User: The target is the DUF6194 domain-containing protein from Pseudonocardia kunmingensis. All structures and binding outcomes discussed here are computed from models, not measured.
Target sequence: MIRHISDDLADVAVVQNMGDWFFFHERGDRVMPFATVVTSDHGDGISAPLAREGAYRVSIGLTKPGYTALFGAPPRDRDARGVLDTGFDPGTEDRVVPHPHYASQYWVCVLNPGRPTTATVRELLVEAHAHATRKAERRARRNAGLTSDNGKS
Starting nanobody, numbered sequentially along the chain: QVQLQESGGGTVQPGGSLKLSCSAAPEQSLDGAPIGWFRQAPGQEREFVAGISGDGDSTYYADSVKGRFTISRDNAMNAVYLQMNSVKAEDTAVYYCAAGFFIYGPERAEYYFYWGQGTQVTVSS

Predicted starting complex, target first:
Amino acid sequence: MIRHISDDLADVAVVQNMGDWFFFHERGDRVMPFATVVTSDHGDGISAPLAREGAYRVSIGLTKPGYTALFGAPPRDRDARGVLDTGFDPGTEDRVVPHPHYASQYWVCVLNPGRPTTATVRELLVEAHAHATRKAERRARRNAGLTSDNGKS
Amino acid sequence: QVQLQESGGGTVQPGGSLKLSCSAAPEQSLDGAPIGWFRQAPGQEREFVAGISGDGDSTYYADSVKGRFTISRDNAMNAVYLQMNSVKAEDTAVYYCAAGFFIYGPERAEYYFYWGQGTQVTVSS
Repeated sequence: MIRHISDDLADVAVVQNMGDWFFFHERGDRVMPFATVVTSDHGDGISAPLAREGAYRVSIGLTKPGYTALFGAPPRDRDARGVLDTGFDPGTEDRVVPHPHYASQYWVCVLNPGRPTTATVRELLVEAHAHATRKAERRARRNAGLTSDNGKS
Repeated sequence: QVQLQESGGGTVQPGGSLKLSCSAAPEQSLDGAPIGWFRQAPGQEREFVAGISGDGDSTYYADSVKGRFTISRDNAMNAVYLQMNSVKAEDTAVYYCAAGFFIYGPERAEYYFYWGQGTQVTVSS
């Protein structure tokens, strides 16, 4: 999964932290990733399925239309731990579900993707990367516009 | 390379108020990114103070500051603020803002990728 994201998509900057992987568009603002791969539970209870050796969660930032096509309106209500009320069990394996913390920003995730779900994950990653690319291009045009002056004619 | 800048630190009397700011350059938009405030007193580990979700709809506070501190964000100014009210001697620390992608709740410093240099807050009479 990690090598696929870094090798098959253009202009990807990769950050590793605490055994987790964060994927940014290289020319973006590099504040929000477009995808992550988390490999451990970090003692957090929600990630209990990640306590098993070899487990991982891939998480993907979709567009509003992309998310809405899968799940309709994103959840807004959070519990005392900050977990969104998605209606899905975040421990469900091999299934695309709303992200427990970021579904309100159109994020989805898959815990331990199997062969069929891996293909879906790859398609979603292409879409998320394309979205991040468009954001980077709009930002570049805006910055160039801030320095443009056409007052000479 | 995101460069965060804290400002607003200084000396304040117990019971007083202080407003900290965290900002980045305009080309490095903080919009959509979760932001956290952490603090570190001498000889202590860095501890979570407050956090705000990327959508701005959720705020989080350590128990020690709940009801006294308020976190907010202003995306037009590309900034996040920490309003510190009713400050106590125990609030004396270097305060850091951080931006990142927290996997869980906002209190895990390991999930923040970019950190400011810190601003000193000293509560003394």
Trial 1 combines G54N in CDR2 with R108L in CDR3. How does the pair compare with the starting design, our first reference?

Reply: It ranks lower, so the reference stays. In the reference, the binder's G54 only brushes the target's Q105, and its R108 only brushes H42. With both mutations in place, the model no longer settles on a trustworthy placement of the nanobody, so the new contacts can't be read. Neither original residue makes much contact, and the contacts don't explain the drop.

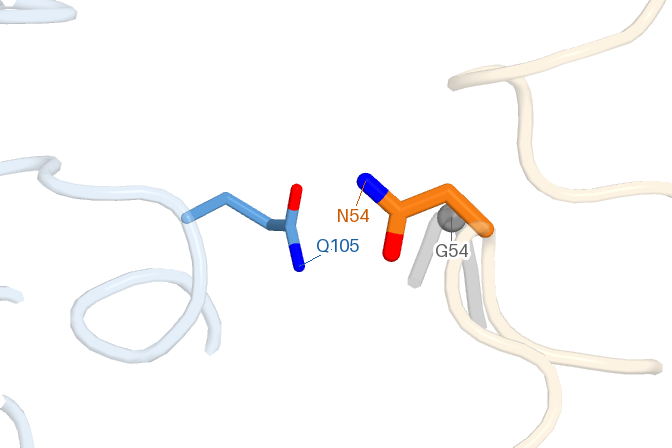
Close-up of G54N near target residue Q105, with the old side chain in gray, the new one in orange and the target in blue. The close-ups each come from a single predicted structure, whose polar contacts are dashed; the text goes by what most predictions agree on, which may be fewer bonds.

User: Trial 2 is S58D in CDR2 plus G105T in CDR3. What happens?

Reply: This pair also ranks lower, and the reference is unchanged. The binder's S58 hydrogen-bonds to the target's R78; D58 replaces that with a salt bridge to the same arginine. T105, like the glycine before it, finds no lasting partner. Elsewhere, the binder's P34 loses its packing on Y102 and I103 loses V38, though I103's backbone gains a hydrogen bond to Y102. The opposite charges do pair, but the salt bridge may not repay the nonpolar contact lost around it.

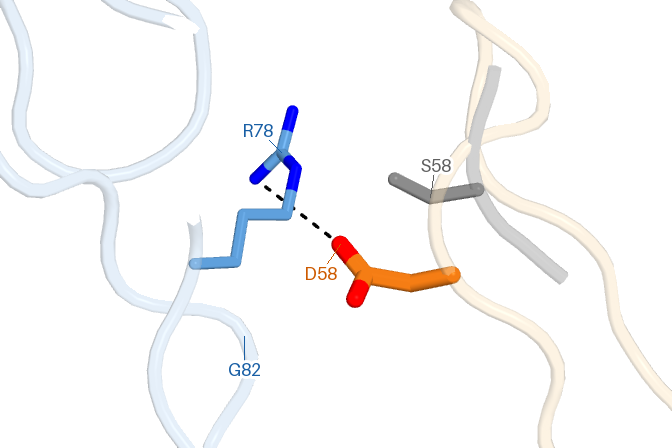
Close-up of S58D with target residues R78 and G82.

User: Trial 3 pairs E27D in CDR1 with F113L in CDR3. Both are modest changes of size. Where does it land?

Reply: It ranks higher and becomes the new reference, carrying D27 and L113. E27 already packs on the target's R139 and hydrogen-bonds to it through its backbone. D27 keeps both contacts and adds a salt bridge to R139 and a hydrogen bond to N143. At the other site, F113 packs on F22 and F24, whereas L113 packs on N17 and F22. The binder's Q28 also comes to rest on D29. Acid against arginine is a natural match, which probably helps, but the two mutations arrive together and neither can claim the gain.

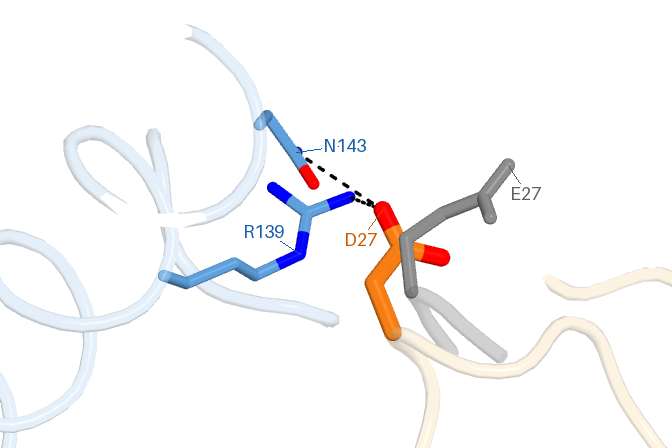
Close-up of E27D with target residues R139 and N143.

User: Trial 4 changes two CDR3 aromatics, F101I and Y111V. How do they fare?

Reply: The pair ranks far lower, so the reference holds. F101 sits among the target's F22, M32, P33, T36, Y102 and W107; I101 keeps only F22, P33 and Y102. Y111 packs on M18 and H42 and hydrogen-bonds to H42, while V111 merely grazes N17 and M18. In CDR1, D27 loses its bond to N143 and Q28 its contact with D29. The likely reason is lost aromatic surface, along with a polar group that valine lacks. How the damage divides between the two sites is unknown.

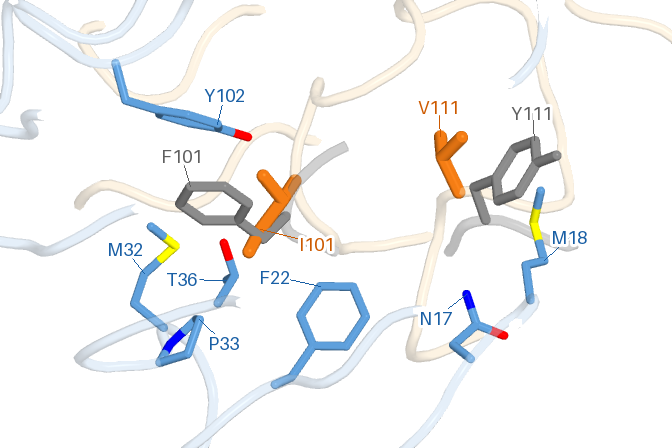
Close-up of F101I and Y111V with target residues N17, M18, F22, M32, P33, T36 and Y102.

User: Trial 5 brings in charge at two places, Q28E in CDR1 and D57R in CDR2. What is the result?

Reply: It ranks about level with the reference, which is kept. Q28 packs on the target's D29. E28 reaches a salt bridge with R139 and a hydrogen bond to the backbone of R30, but it also sits near D29, another negative charge. D57 touches R76 and R78 only lightly; R57 packs on R76 despite their matching positive charges. Attraction and repulsion plausibly cancel here.

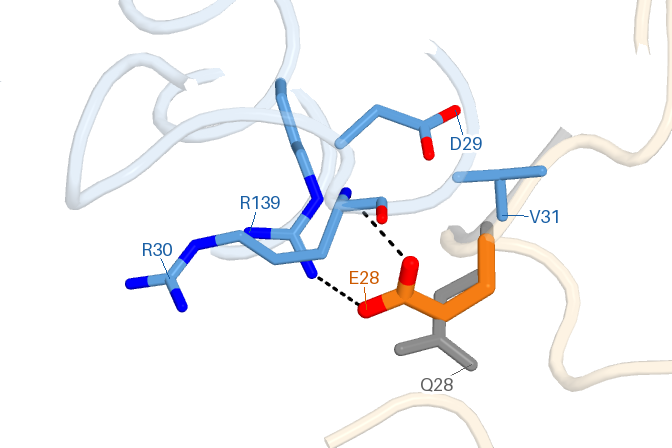
Close-up of Q28E with target residues D29, R30, V31 and R139.

User: Trial 6 is D27E in CDR1 with L113P in CDR3. How does that compare?

Reply: It ranks far lower, and the reference stays put. E27 keeps the backbone hydrogen bond to the target's R139 but loses the packing, the salt bridge and the bond to N143. L113 packs on N17 and F22, while P113 holds no steady contact. A few new contacts appear nearby, such as the binder's I103 on F22, without rescuing the ranking. Proline offers less nonpolar surface than leucine, which may contribute, but this pair alone can't separate the two sites.

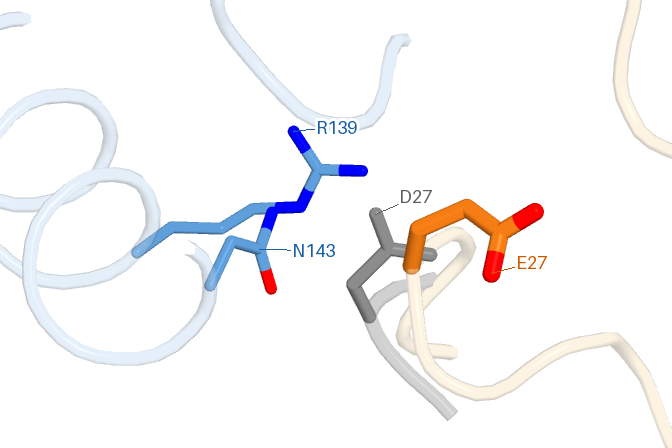
Close-up of D27E with target residues R139 and N143.

User: Trial 7 keeps D27E but joins it to Q28N, the neighboring CDR1 position. Does that change the picture?

Reply: Yes: this version ranks about the same as the reference, which is still retained. E27 again keeps only its backbone hydrogen bond to the target's R139. N28 trades Q28's packing on D29 for a hydrogen bond to D29's backbone, and the binder's S29 loses its own backbone bond to D29. Since D27E appears here without a clear penalty, L113P looks like the heavier burden in trial 6, unless N28 is compensating.

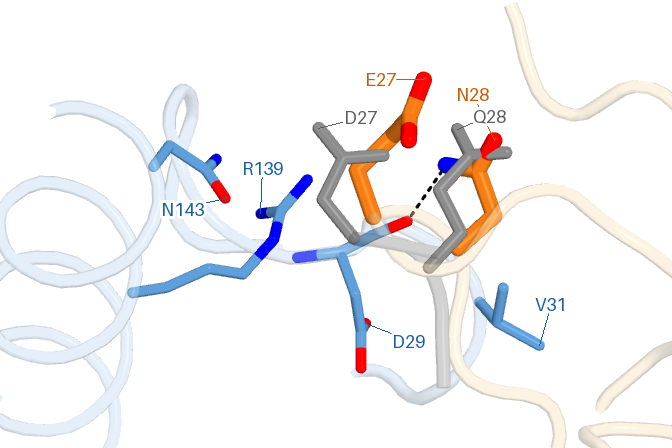
Close-up of D27E and Q28N with target residues D29, V31, R139 and N143.

User: Trial 8 returns to CDR3 with Y104T and Y112F. What do the predictions say?

Reply: They place it far lower, so the reference is unchanged. Y104 packs on the target's H42, and T104 still packs there and on D44 as well. Y112 only skims N17, and F112 loses even that. More is lost in CDR1, where D27 no longer packs on R139, Q28 leaves D29 and S29 drops its backbone bond to D29. The direct changes look too small for so large a fall, and the contacts don't say why CDR1 shifts.

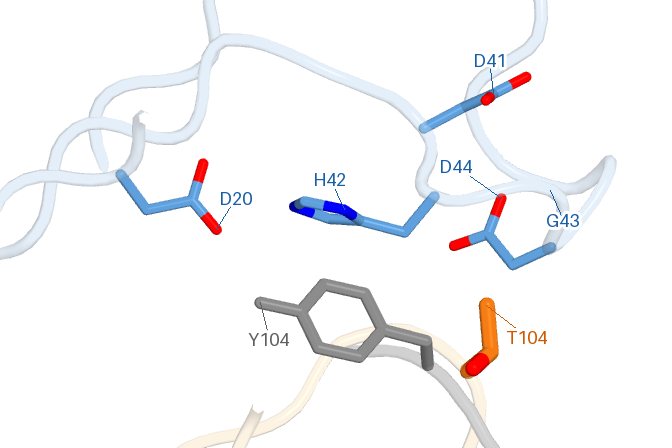
Close-up of Y104T with target residues D20, D41, H42, G43 and D44.

User: Trial 9 tries D57G in CDR2 and G105H in CDR3. Where does it rank?

Reply: It ranks higher and becomes the reference, now with G57 and H105. D57 has only light contact with the target's R76 and R78, and G57 keeps a trace of it at R78. Position 105 changes more: the glycine has no steady partner, while H105 hydrogen-bonds to the backbone of H42. The binder's F101 shifts too, gaining F24 and V31 but losing T36 and Y102. The new polar contact at 105 is a reasonable explanation, though the mutations aren't tested apart.

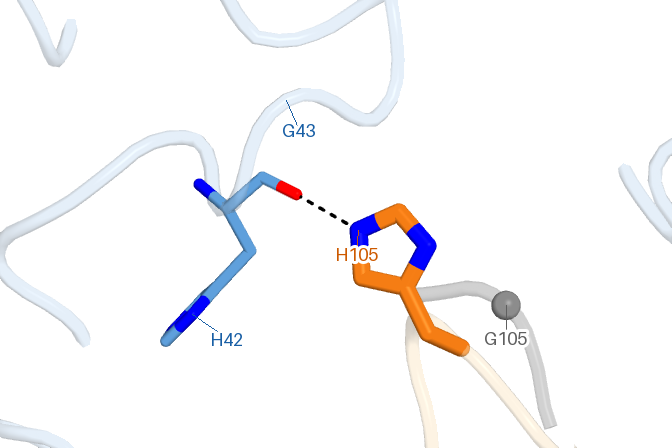
Close-up of G105H with target residues H42 and G43.

User: Trial 10 repeats D27E plus L113P, this time on the newer reference. Is the answer the same?

Reply: The direction is: it ranks lower, though the drop is not as large as before, and the reference stays. E27 now keeps both its packing on the target's R139 and its backbone hydrogen bond, but still lacks the salt bridge and the bond to N143. L113's packing on N17 fades to a light touch with P113, while the binder's Y111 gains a backbone bond to N17. The smaller loss of contact fits the smaller drop.

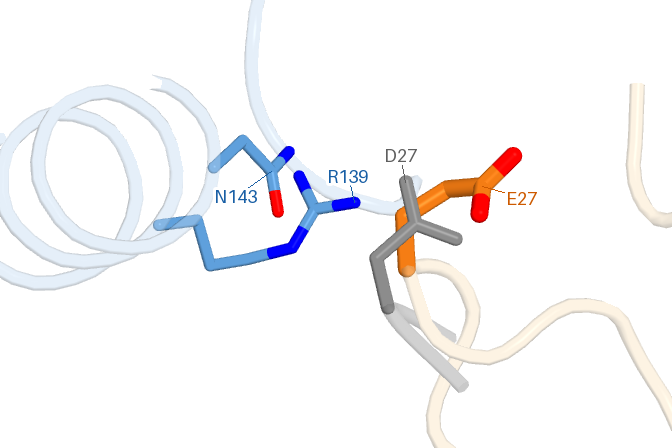
Close-up of D27E on the newer reference, with target residues R139 and N143.

User: Trial 11 puts S58T in CDR2 and H105Y in CDR3. How does it do?

Reply: It ranks lower, leaving the reference as it is. S58 lightly touches the target's R78 and G82; T58 keeps only R78. Y105 preserves the hydrogen bond to the backbone of H42 and adds one to G43. By contact alone, the tyrosine looks at least as good as the histidine, so the listed interactions don't account for the result.

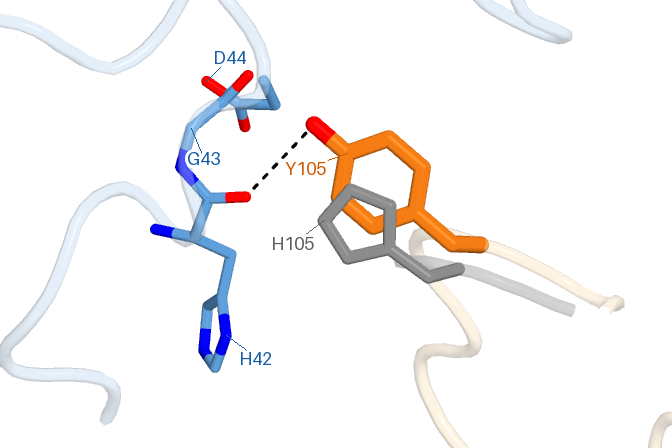
Close-up of H105Y with target residues H42, G43 and D44.

User: Trial 12 combines F102Y with Y104T, both in CDR3. What changes?

Reply: The contacts move, but the ranking stays about level, and the reference is kept. F102 packs on the target's T36, Y102 and W107. Y102 in the binder turns to D20 and F22 instead, with a hydrogen bond to D20. T104 exchanges Y104's packing on H42 for D44. The added hydroxyl's polar contact may offset the aromatic packing given up. Y104T is tolerated here, which hints that Y112F mattered more in trial 8, although the reference has changed since then.

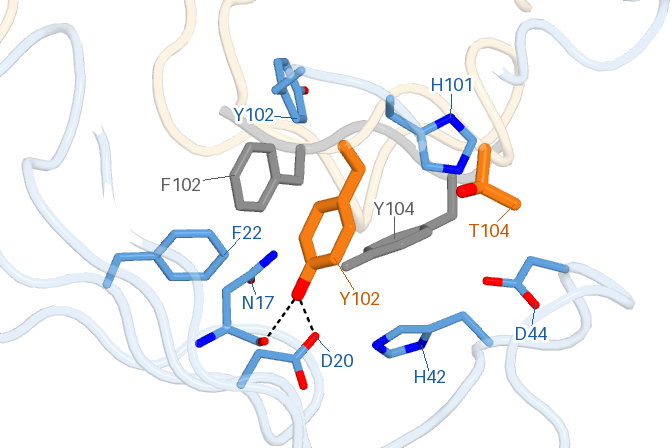
Close-up of F102Y and Y104T with target residues N17, D20, F22, H42, D44, H101 and Y102.

User: Trial 13 is G57P in CDR2 and E110D in CDR3. What is the outcome?

Reply: This one ranks lower, so nothing carries forward. G57's faint contact with the target's R78 disappears with P57. D110 retains what E110 does, a backbone hydrogen bond to N17 and packing on M18. The binder's S29 loses its backbone bond to D29. These differences are minor, and they don't show which mutation is responsible.

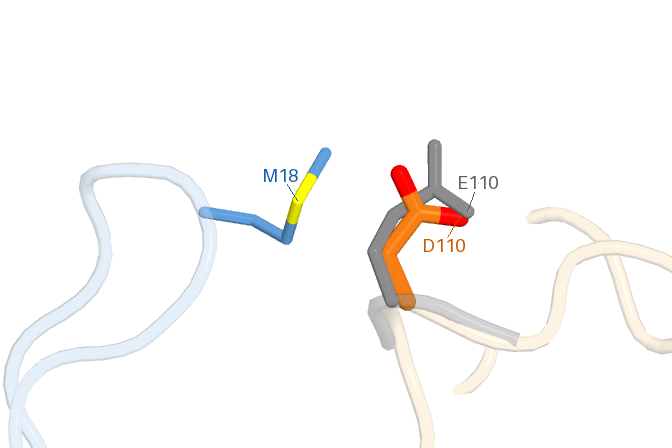
Close-up of E110D with target residue M18.

User: Trial 14 places charge at two glycines, G32D in CDR1 and G54K in CDR2. How does it rank?

Reply: Far lower, and the reference remains. G32 gives the target's Q105 a backbone hydrogen bond, and G54 lies lightly against the same residue. With D32 and K54, the model can't place the complex reliably, so there are no contacts to interpret. Both glycines face Q105, and one inference is that there is little room there for larger, charged side chains.

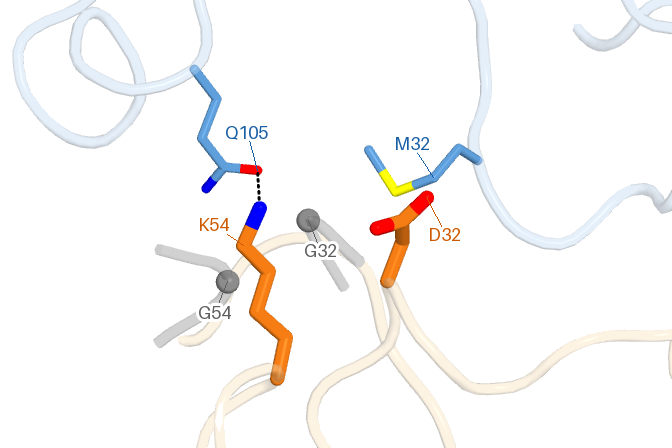
Close-up of G32D and G54K with target residues M32 and Q105.

User: Trial 15 takes G57V in CDR2 with Y114R in CDR3. And this pair?

Reply: It ranks far lower, and the reference holds. G57 barely meets the target's R78, whereas Y114's side chain hydrogen-bonds to the backbone of R30. Once again the predicted complex has no dependable arrangement. R114 would put a positive charge close to R30, so repulsion is a plausible cause, but V57 can't be cleared.

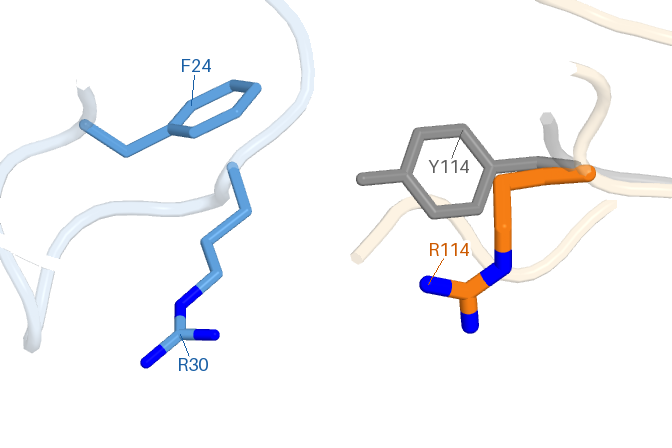
Close-up of Y114R, laid onto the earlier design's pose, with target residues F24 and R30.

User: Trial 16 is S58A in CDR2 plus I103S in CDR3. Where does it come out?

Reply: It ranks higher and becomes the reference, adding A58 and S103. A58 keeps S58's light touches on the target's R78 and G82. S103 actually loses I103's backbone hydrogen bond to Y102, leaving a glancing contact. Around them, the binder's P34 regains Y102, and F101 regains T36 and Y102 while giving up F24 and V31. The improvement may come from this resettled packing rather than from the new side chains, and the two mutations can't be separated.

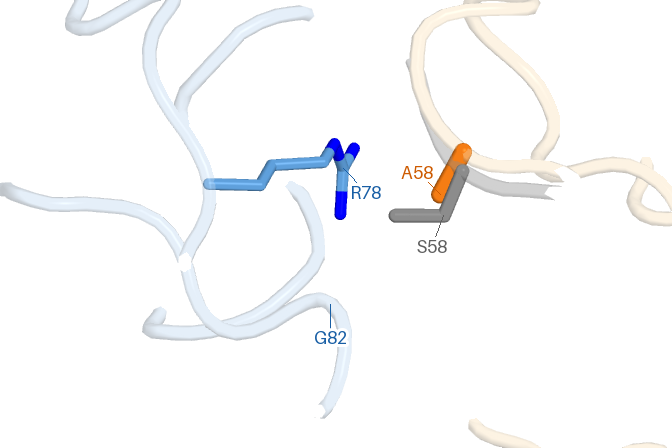
Close-up of S58A with target residues R78 and G82.

User: Trial 17 changes E110M and Y112S, both in CDR3. Does the reference survive?

Reply: It does, because the pair ranks far lower. E110 supplies a backbone hydrogen bond to the target's N17 and packs on M18; M110 only grazes M18. S112 touches N17 as lightly as Y112 did. Farther away, the binder's D55 loses its backbone bond to Q105, and H105 loses its bond to H42's backbone. The weakened contact at 110 probably matters, but Y112S could share the blame.

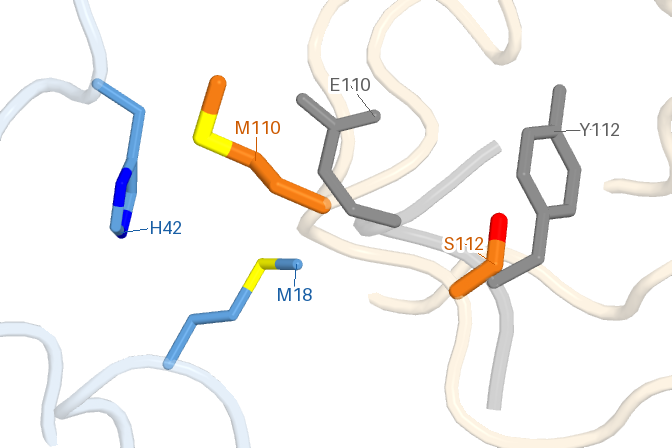
Close-up of E110M and Y112S with target residues M18 and H42.

User: Which design is the overall best, then?

Reply: The reference from trial 16, which carries E27D, F113L, D57G, G105H, S58A and I103S. It is predicted to rank far higher than the starting design, with a confidently modeled interface. Whether it truly binds is unknown.
Final nanobody sequence: QVQLQESGGGTVQPGGSLKLSCSAAPDQSLDGAPIGWFRQAPGQEREFVAGISGDGGATYYADSVKGRFTISRDNAMNAVYLQMNSVKAEDTAVYYCAAGFFSYHPERAEYYLYWGQGTQVTVSS

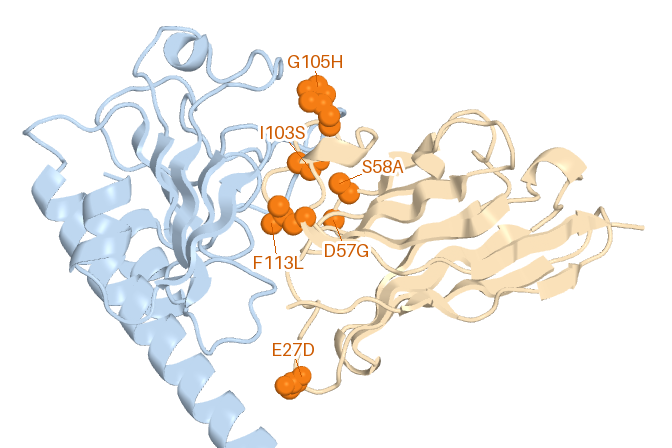
The whole final complex, with the target in pale blue, the binder in pale orange and the side chains that differ from the start as orange spheres.

User: What does this target want from a binder?

Reply: The predictions favor an aromatic core in CDR3. The binder's F101 fills a pocket formed by the target's F22, M32, P33, T36, Y102 and W107, with F102 beside it. Y111 adds packing and a hydrogen bond at H42. Replacing F101 and Y111 together with smaller aliphatic residues is costly. Positions 102 and 104 are more forgiving, since tyrosine and threonine there hold level as a pair.

At the edge, CDR1 position 27 suits an acid facing R139. Aspartate makes the fuller set of contacts, though glutamate holds level in one pairing. Position 113 favors leucine, and proline sits in a lower-ranked pair both times. Position 105 favors histidine, whose side chain reaches H42's backbone; threonine and tyrosine each appear in lower-ranked pairs. E110 and Y114 are best kept, as is Y112, whose contacts are slight but whose replacements both fall in far lower pairs.

In CDR2, D55 is worth keeping for its contacts with R78, S104 and Q105. Small residues look best nearby: glycine at 57 and alanine at 58. Arginine at 57 is tolerated in one pair, while proline and valine there, and aspartate and threonine at 58, all sit in lower-ranked ones. G32 and G54 are best left as glycines beside Q105.

The things to avoid are trimming the aromatic core, placing positive charge near R30, and assuming that a new salt bridge or hydrogen bond guarantees a better ranking: S58D and H105Y both gain such contacts in pairs that rank lower. Because every trial joins two mutations, the advice for any single position remains provisional.